# Side-chain swaps in a nanobody against glycine cleavage system H protein

The starting design was a 126-residue nanobody (VHH) that had no reliable modelled position on its target, a bacterial glycine cleavage system H protein.

Target sequence: MSQTRFTEDHEWIKTEGDGPATVGITPYAAEQLGDVVFVELPEVGKSFKKGDEIAVVESVKAASEIYAPVSGKVVEVNGALEDAPGKVNEDAHGAGWFFKLEVADASELDALMDEAAYQKHVD

Starting nanobody: DVQLVESGGGLVQAGGSLRLSCAASGFTFSSTSMYWGRQAPGKGREWVSGIRSGSGSAAYASSVKGRFTISRDNAKNTLYLQMNNLKPEDTALYYCVKRLKVGGRFGQPIEDFYYWGQGTQVTVSS

Structure prediction before any mutation:
Amino acid sequence: MSQTRFTEDHEWIKTEGDGPATVGITPYAAEQLGDVVFVELPEVGKSFKKGDEIAVVESVKAASEIYAPVSGKVVEVNGALEDAPGKVNEDAHGAGWFFKLEVADASELDALMDEAAYQKHVD
Amino acid sequence: DVQLVESGGGLVQAGGSLRLSCAASGFTFSSTSMYWGRQAPGKGREWVSGIRSGSGSAAYASSVKGRFTISRDNAKNTLYLQMNNLKPEDTALYYCVKRLKVGGRFGQPIEDFYYWGQGTQVTVSS
Repeated sequence: MSQTRFTEDHEWIKTEGDGPATVGITPYAAEQLGDVVFVELPEVGKSFKKGDEIAVVESVKAASEIYAPVSGKVVEVNGALEDAPGKVNEDAHGAGWFFKLEVADASELDALMDEAAYQKHVD
Repeated sequence: DVQLVESGGGLVQAGGSLRLSCAASGFTFSSTSMYWGRQAPGKGREWVSGIRSGSGSAAYASSVKGRFTISRDNAKNTLYLQMNNLKPEDTALYYCVKRLKVGGRFGQPIEDFYYWGQGTQVTVSS
């Protein structure tokens, strides 16, 4: 079963069973930034606590820190974003993913917004 | 204390080249992603190029892609921008830029997200 949860800072995290969770930013966030030109991805193998700065996304006029939505260890990064950062705008939930986490504490997911709550947050 | 000191600007003909340098101090340069920004007369600041600490991967604004090359020398704590095939629209004050760790709201203006040096003037004549 897959499940997608959201943070106030516009990160999404998608879980699929017991495997690593995938993290990115929402289409709303990508639109607010404008054309993304640079993504700073975390180092594979590094552990982060929920709320730690873990990545940066930058457009021509704006930038944001990306925070770990839950505690975990980075097991994969989307290297395609180094050469093609515009995939964040084009396909934010798909090809625009940022990194994958091995989740350390699955209970932290319960504190995150579901899609309905997130839609109300950005309205 | 963070210091970013740019040099290498000047007056150049269209089609010419310049190499900008930025001497950095007051932080661990080798572990920090670095950037170049610019401000053309009468316009806001804009992002030009960035380079990651680890892999050294670079990205460029579409207006400069293929003409500009960002690089770094971690042993010398120095960031570079090689600018080729310069055009009059490249005329601007060019800034060396380091990210600040500020936290906060999503989509902060670049001016508030980064520490900017004093800048070095590049003027491209037609």

Nothing was measured in a lab: the structures were computed, and each effect was judged from the predicted interface. Every mutant was built on and compared with the reference, the best design up to that point. All swaps were in the nanobody, whose binding loops are CDR1, CDR2 and CDR3. Numbering runs sequentially along each chain and follows no antibody scheme.

## Leucine 100 to phenylalanine, phenylalanine 106 to arginine

This mutant ranked worse than the starting design. It moved an aromatic ring within CDR3 and added a positive charge. Neither version docked convincingly, so no contacts could explain the drop, and the reference stayed.

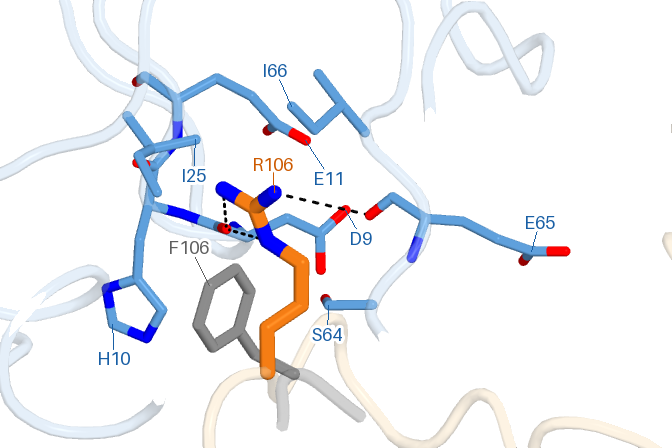
Phenylalanine 106 to arginine near the target's Asp9, His10 and Glu11, with the old side chain gray, the new one orange and target residues blue. Each close-up shows one of several predicted models, with close polar atoms joined by dashes; the description keeps to bonds found in a majority of the models.

## Phenylalanine 113 to histidine, tyrosine 114 to leucine

The pair was predicted to be harmful and was dropped. Late in CDR3, one ring became smaller and more polar, and its neighbor lost both ring and hydroxyl. The placement remained too uncertain to say which mattered.

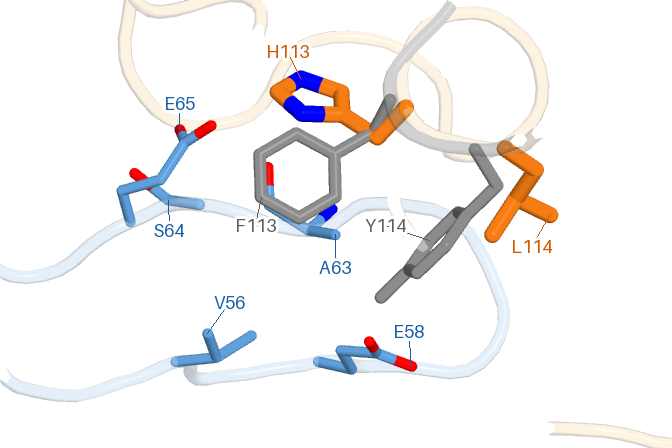
Phenylalanine 113 to histidine and tyrosine 114 to leucine, with the target's Val56, Glu58 and Glu65.

## Arginine 99 to isoleucine, glycine 104 to aspartate

These CDR3 swaps were predicted to impair binding and were discarded. Both made the loop more negative, which might suit an acidic target poorly, but there was no dependable complex in which to check.

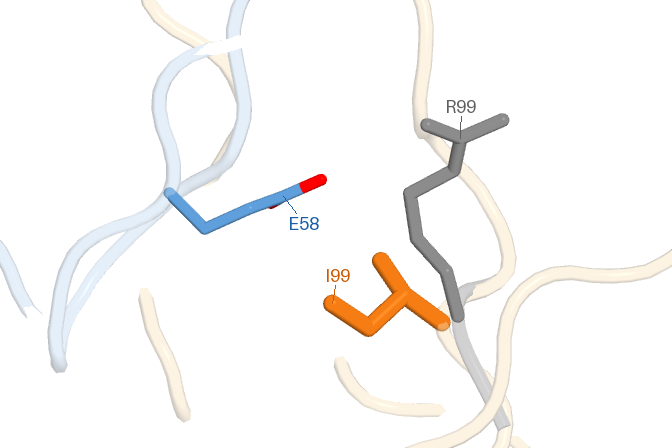
Arginine 99 to isoleucine near the target's Glu58, with the old binder overlaid on the new pose.

## Serine 33 to tyrosine, serine 55 to aspartate

A worse ranking followed, and both serines stayed. The mutant added bulk to CDR1 and an acid to CDR2 without finding a credible position on the target.

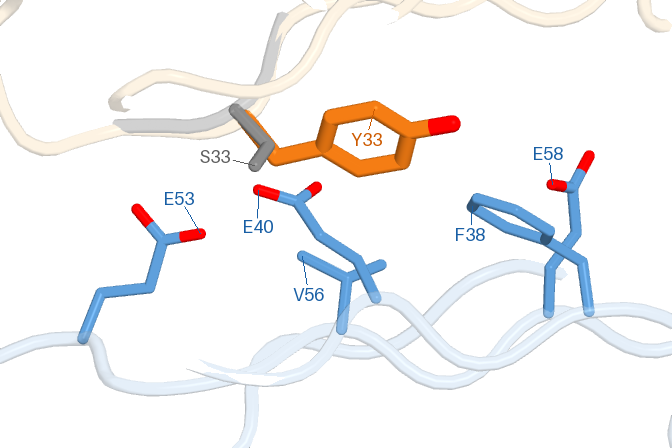
Serine 33 to tyrosine near the target's Phe38 and Glu40, with the old binder superimposed on the new pose.

## Leucine 100 to phenylalanine, phenylalanine 106 to histidine

This combination was predicted to be deleterious and was set aside. Docking was again unresolved. Both mutants that replaced the nanobody's Phe106 also carried Phe100, so the effects of these CDR3 positions could not be separated.

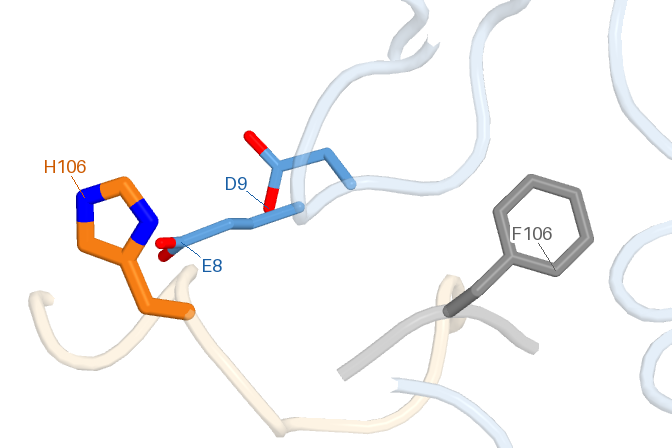
Phenylalanine 106 to histidine near the target's Glu8 and Asp9, with the old binder laid over the new pose.

## Tyrosine 35 to lysine, arginine 99 to asparagine

The mutant ranked below the reference and was not kept. In effect it moved a positive charge from CDR3 to CDR1, with no trustworthy contacts to interpret before or after.

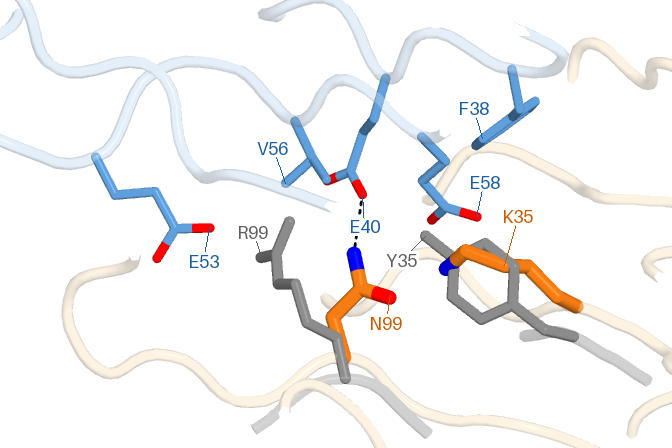
Tyrosine 35 to lysine and arginine 99 to asparagine, with the target's Phe38, Glu40, Glu53 and Glu58.

## Serine 57 to alanine

This swap was predicted to be harmful, so the serine remained. Only a CDR2 hydroxyl was removed, and the unsettled model offered no reason for its effect.

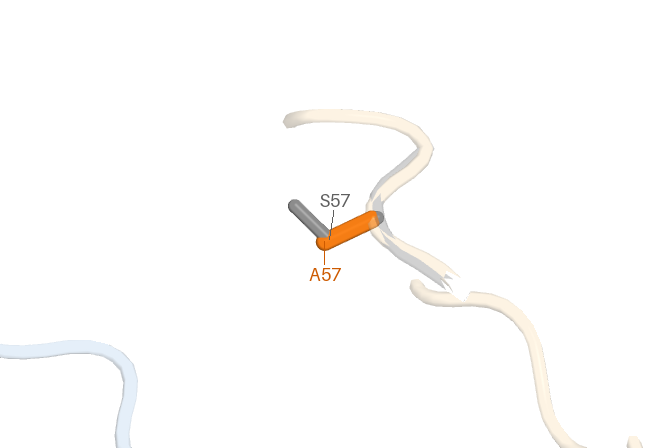
Serine 57 to alanine, with the old binder overlaid on the new pose and no target residue close enough to draw.

## Serine 57 to tyrosine, glycine 103 to alanine

Together these ranked worse and were abandoned. Neither the larger CDR2 side chain nor the added CDR3 methyl group could be assessed, since the nanobody still lacked a definite site.

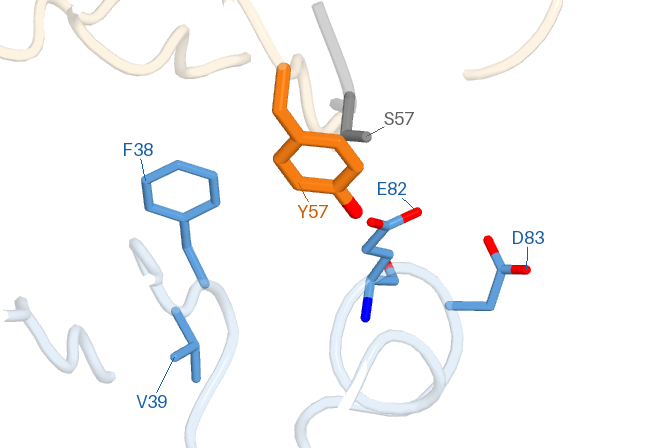
Serine 57 to tyrosine, with the target's Phe38, Val39, Glu82 and Asp83.

## Glycine 103 to phenylalanine

Predicted binding was impaired, and the reference kept its glycine. Glycine permits backbone angles that other residues resist, so CDR3 may have needed that freedom, though no reliable structure supported the idea.

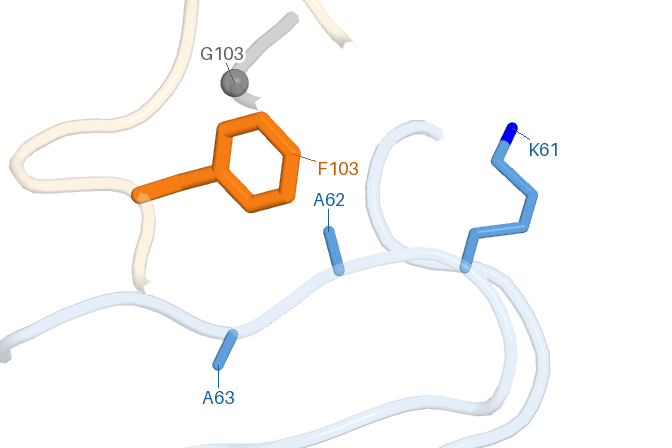
Glycine 103 to phenylalanine near the target's Lys61, Ala62 and Ala63, with the old binder superimposed on the new pose.

## Proline 109 to lysine

The swap was predicted to be deleterious and was rejected. It removed a backbone constraint from CDR3 and added a positive charge, but the docking stayed ambiguous and the cause unknown.

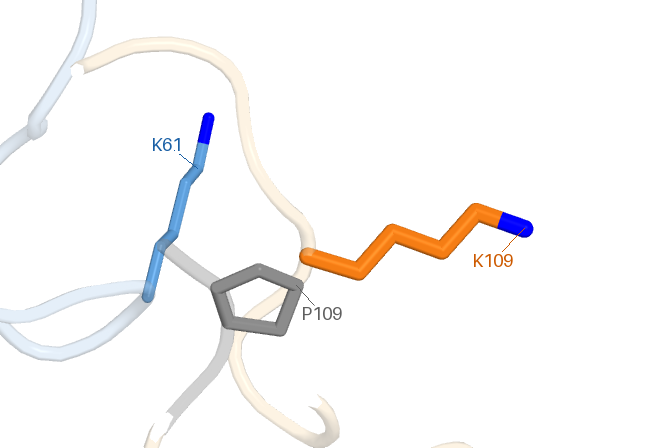
Proline 109 to lysine, with the target's Lys61.

## Serine 55 to threonine, glutamine 108 to valine

This mutant ranked better and became the reference. The nanobody now had a credible position on the target. Its Thr55, in CDR2, grazed the target's Lys46, while its Val108, in CDR3, formed a backbone-to-backbone hydrogen bond with the target's Ala63.

That bond did not involve the valine side chain. Beta-branched residues favor extended backbones, so valine may have helped CDR3 line up with the target strand, but neither swap was tested alone.

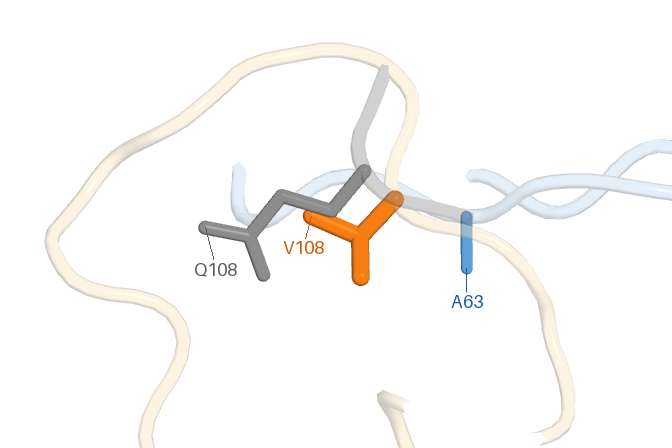
Glutamine 108 to valine, with the target's Ala63.

## Alanine 58 to proline

The change was predicted to be neutral and was not carried forward. Neither alanine nor proline at this CDR2 position made a lasting contact with the target. Nearby, the nanobody's Arg52 gained a hydrogen bond to the backbone of the target's Ile54, and its Ser57 settled against the target's Glu43, without appreciably moving the ranking.

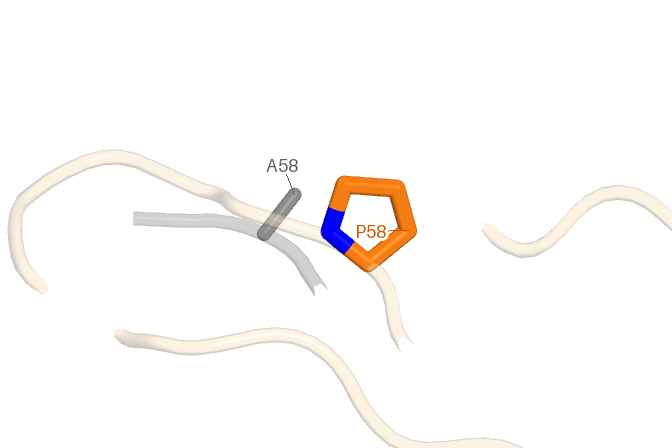
Alanine 58 to proline, with no target residue near enough to be drawn.

## Tyrosine 35 to arginine

This swap was predicted to be strongly beneficial, and the mutant took over as the reference. In CDR1, the tyrosine had only brushed the target's Glu40, whereas the arginine formed salt bridges with both Glu40 and Glu58. The nanobody's framework residue Trp47 also engaged, packing against the target's Val37 and hydrogen bonding to Glu58 and, backbone to backbone, to Val60. In exchange, the nanobody's Phe106 left the target's Gln32, and its Ile110 left Glu58.

Arginine's broad, positive guanidinium group can span neighboring carboxylates, which probably anchored the nanobody here. Lysine at this position had ranked worse, but on the starting design and alongside the loss of Arg99, so the two bases were never compared directly.

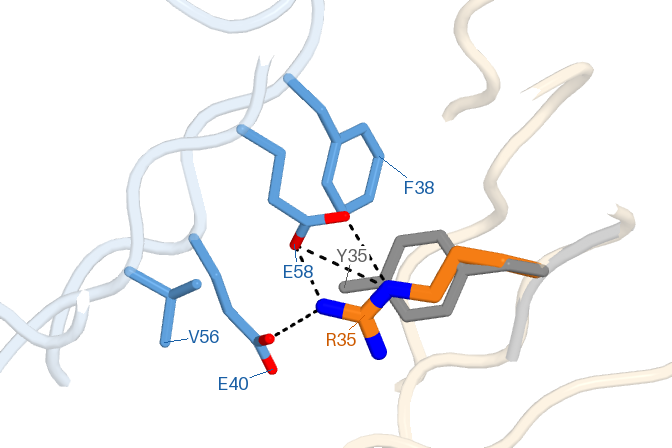
Tyrosine 35 to arginine near the target's Phe38, Glu40 and Glu58, with the old binder overlaid on the new pose.

## Arginine 52 to tyrosine, glycine 107 to proline

The pair was predicted to improve binding, and both swaps entered the reference. In CDR2, Arg52 had lain against the target's Phe38 and Glu82 and hydrogen bonded to the Val39 backbone. Tyrosine preserved all of this and extended the packing to Val39 and Glu40. In CDR3, Gly107 had made a backbone hydrogen bond to the target's Ser64. Proline gave that up and only skimmed the target's Gln32, Leu33, Ala62 and Ala63.

Elsewhere, the nanobody's Ser33, Phe106 and Phe113 gained packing against the target's Phe38, Gln32 and Glu58, respectively. A flat ring may have fitted the strand better and proline may have steadied the loop, but their shares of the gain were unknown.

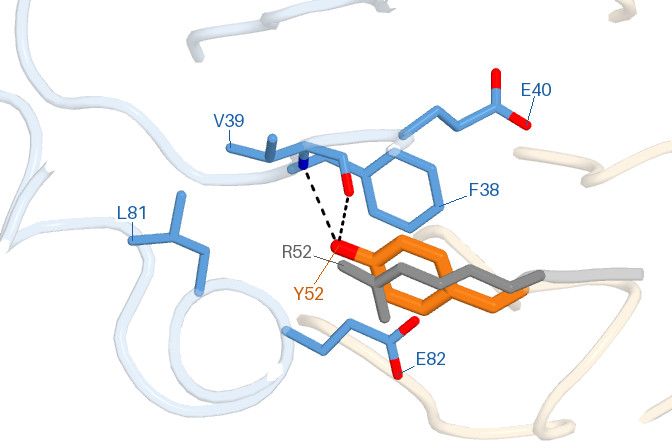
Arginine 52 to tyrosine, with the target's Phe38, Val39, Glu40 and Glu82.

## Glycine 50 to serine, tyrosine 52 to serine

This mutant ranked far worse and was discarded. In CDR2, Gly50 had lightly touched the target's Phe38, and Tyr52 had covered Phe38 through Glu40 as well as Glu82. Neither serine held a stable contact. The losses spread to CDR1, where Ser33 and Arg35 came away from the target's Phe38 and Arg35 lost its salt bridge to Glu40.

Serine was probably too short to fill the space that arginine and tyrosine had occupied at position 52, although the swap at position 50 may also have contributed.

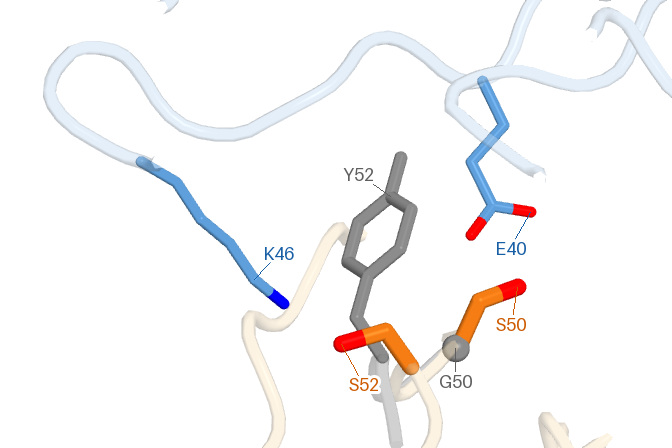
Tyrosine 52 to serine and glycine 50 to serine, with the target's Glu40 and Lys46 and the old binder laid over the new pose.

## Serine 33 to phenylalanine, tyrosine 114 to arginine

These swaps were predicted to be severely harmful and were not adopted. In the reference, Ser33 of CDR1 rested on the target's Phe38 and hydrogen bonded to Glu40, while Tyr114 of CDR3 packed against and hydrogen bonded to Glu58. The mutant no longer had a reliable placement at all.

A large ring may have crowded the serine's site, and arginine may have been a poor substitute for tyrosine's ring and hydroxyl despite the nearby acid. Either swap could have been responsible.

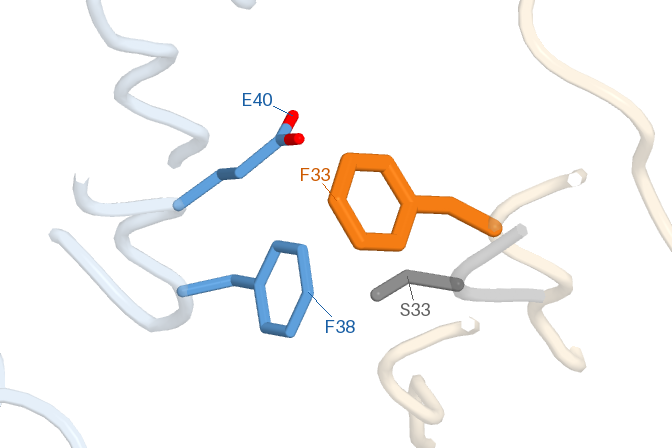
Serine 33 to phenylalanine, with the target's Phe38 and Glu40.

## Phenylalanine 113 to leucine

On its own, this swap was predicted to impair binding greatly, so the phenylalanine stayed. The CDR3 ring had spread over the target's Val56, Glu58, Ala63, Ser64 and Glu65, whereas leucine reached only Glu58 and Ala63. The salt bridge from the nanobody's Arg99 to the target's Glu65 disappeared too.

Hydrophobicity alone was apparently not enough. The site seemed to need the breadth of the phenyl ring, which may also have helped position the nearby arginine.

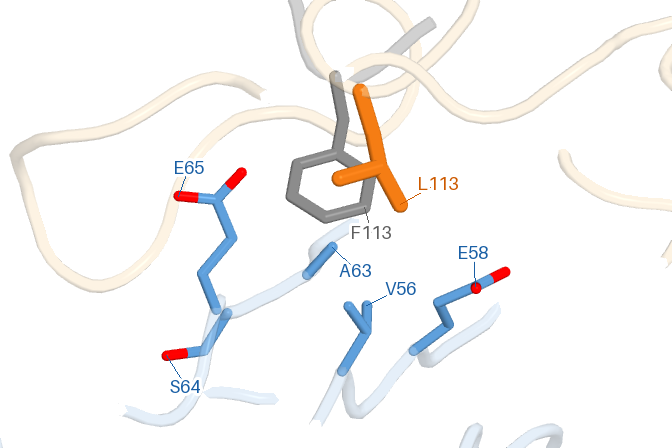
Phenylalanine 113 to leucine, with the target's Val56, Glu58, Ala63, Ser64 and Glu65.

## Arginine 99 to valine, valine 108 to phenylalanine

The mutant ranked worse, leaving the reference unchanged. In CDR3, Arg99 had formed salt bridges with the target's Glu53 and Glu65 and packed against Val56. Valine retained only a faint touch on Val56, while Phe108 kept the backbone hydrogen bond to the target's Ala63. The nanobody's Val102 and Phe113 also lost packing against the target's Glu65 and Glu58, respectively.

The missing charge was the likelier cause, consistent with the earlier isoleucine and asparagine mutants, though Arg99 was never replaced alone.

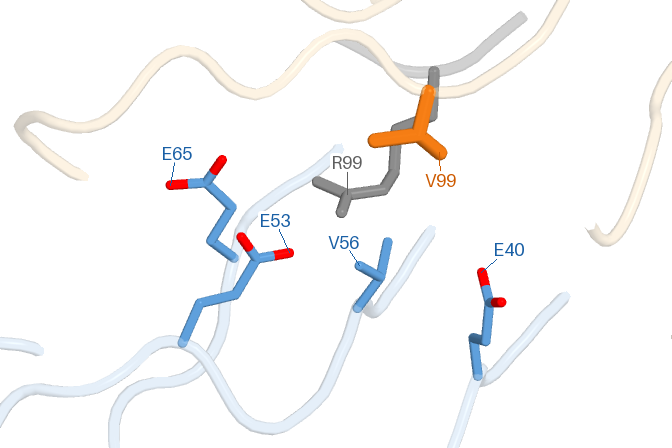
Arginine 99 to valine, with the target's Glu40, Glu53, Val56 and Glu65.

## The best design and what the target wants

The best design carried tyrosine 35 to arginine, arginine 52 to tyrosine, serine 55 to threonine, glycine 107 to proline and glutamine 108 to valine. It ranked far better than the start and had a confidently predicted interface.

Best nanobody: DVQLVESGGGLVQAGGSLRLSCAASGFTFSSTSMRWGRQAPGKGREWVSGIYSGTGSAAYASSVKGRFTISRDNAKNTLYLQMNNLKPEDTALYYCVKRLKVGGRFPVPIEDFYYWGQGTQVTVSS

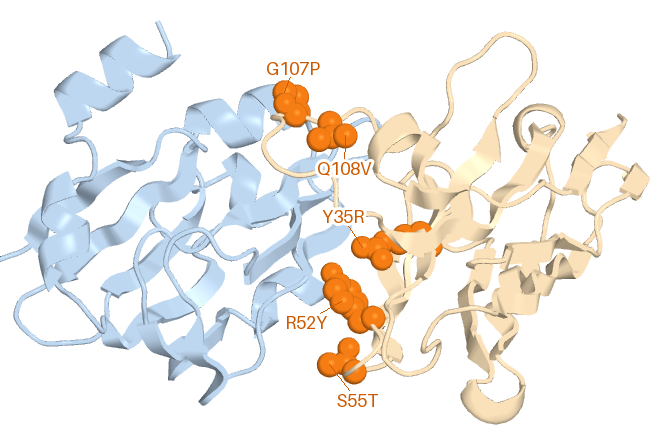
The whole final complex, with the target pale blue, the binder pale orange and side chains that differ from the start as orange spheres.

The predictions favored long, basic side chains facing the target's glutamates: the nanobody's Arg35 for Glu40 and Glu58, and its Arg99 for Glu53 and Glu65. Hydroxyl groups supplemented them, with the nanobody's Ser33, Thr55 and Tyr114 hydrogen bonding to the target's Glu40, Glu82 and Glu58, respectively.

Broad aromatic side chains supplied much of the modelled packing. The nanobody's Trp47 and Tyr52 lay against the target's Phe38 and its neighbors, its Phe113 covered the patch around Val56 and Ala63, and its Phe106 met His10, Ala29, Gln32, Leu33 and Ser64. Backbone hydrogen bonds completed the fit, linking the nanobody's Val102 and Gly103 to the target's Glu65, Gly104 to Tyr67, Val108 to Ala63 and Ile110 to Lys61.

The clearest thing to avoid was trading the nanobody's Phe113 ring for a smaller aliphatic side chain. Less certainly, because the evidence came from paired swaps, the predictions also disfavored shrinking its Tyr52, removing the charge of Arg99, enlarging Ser33 or replacing Tyr114.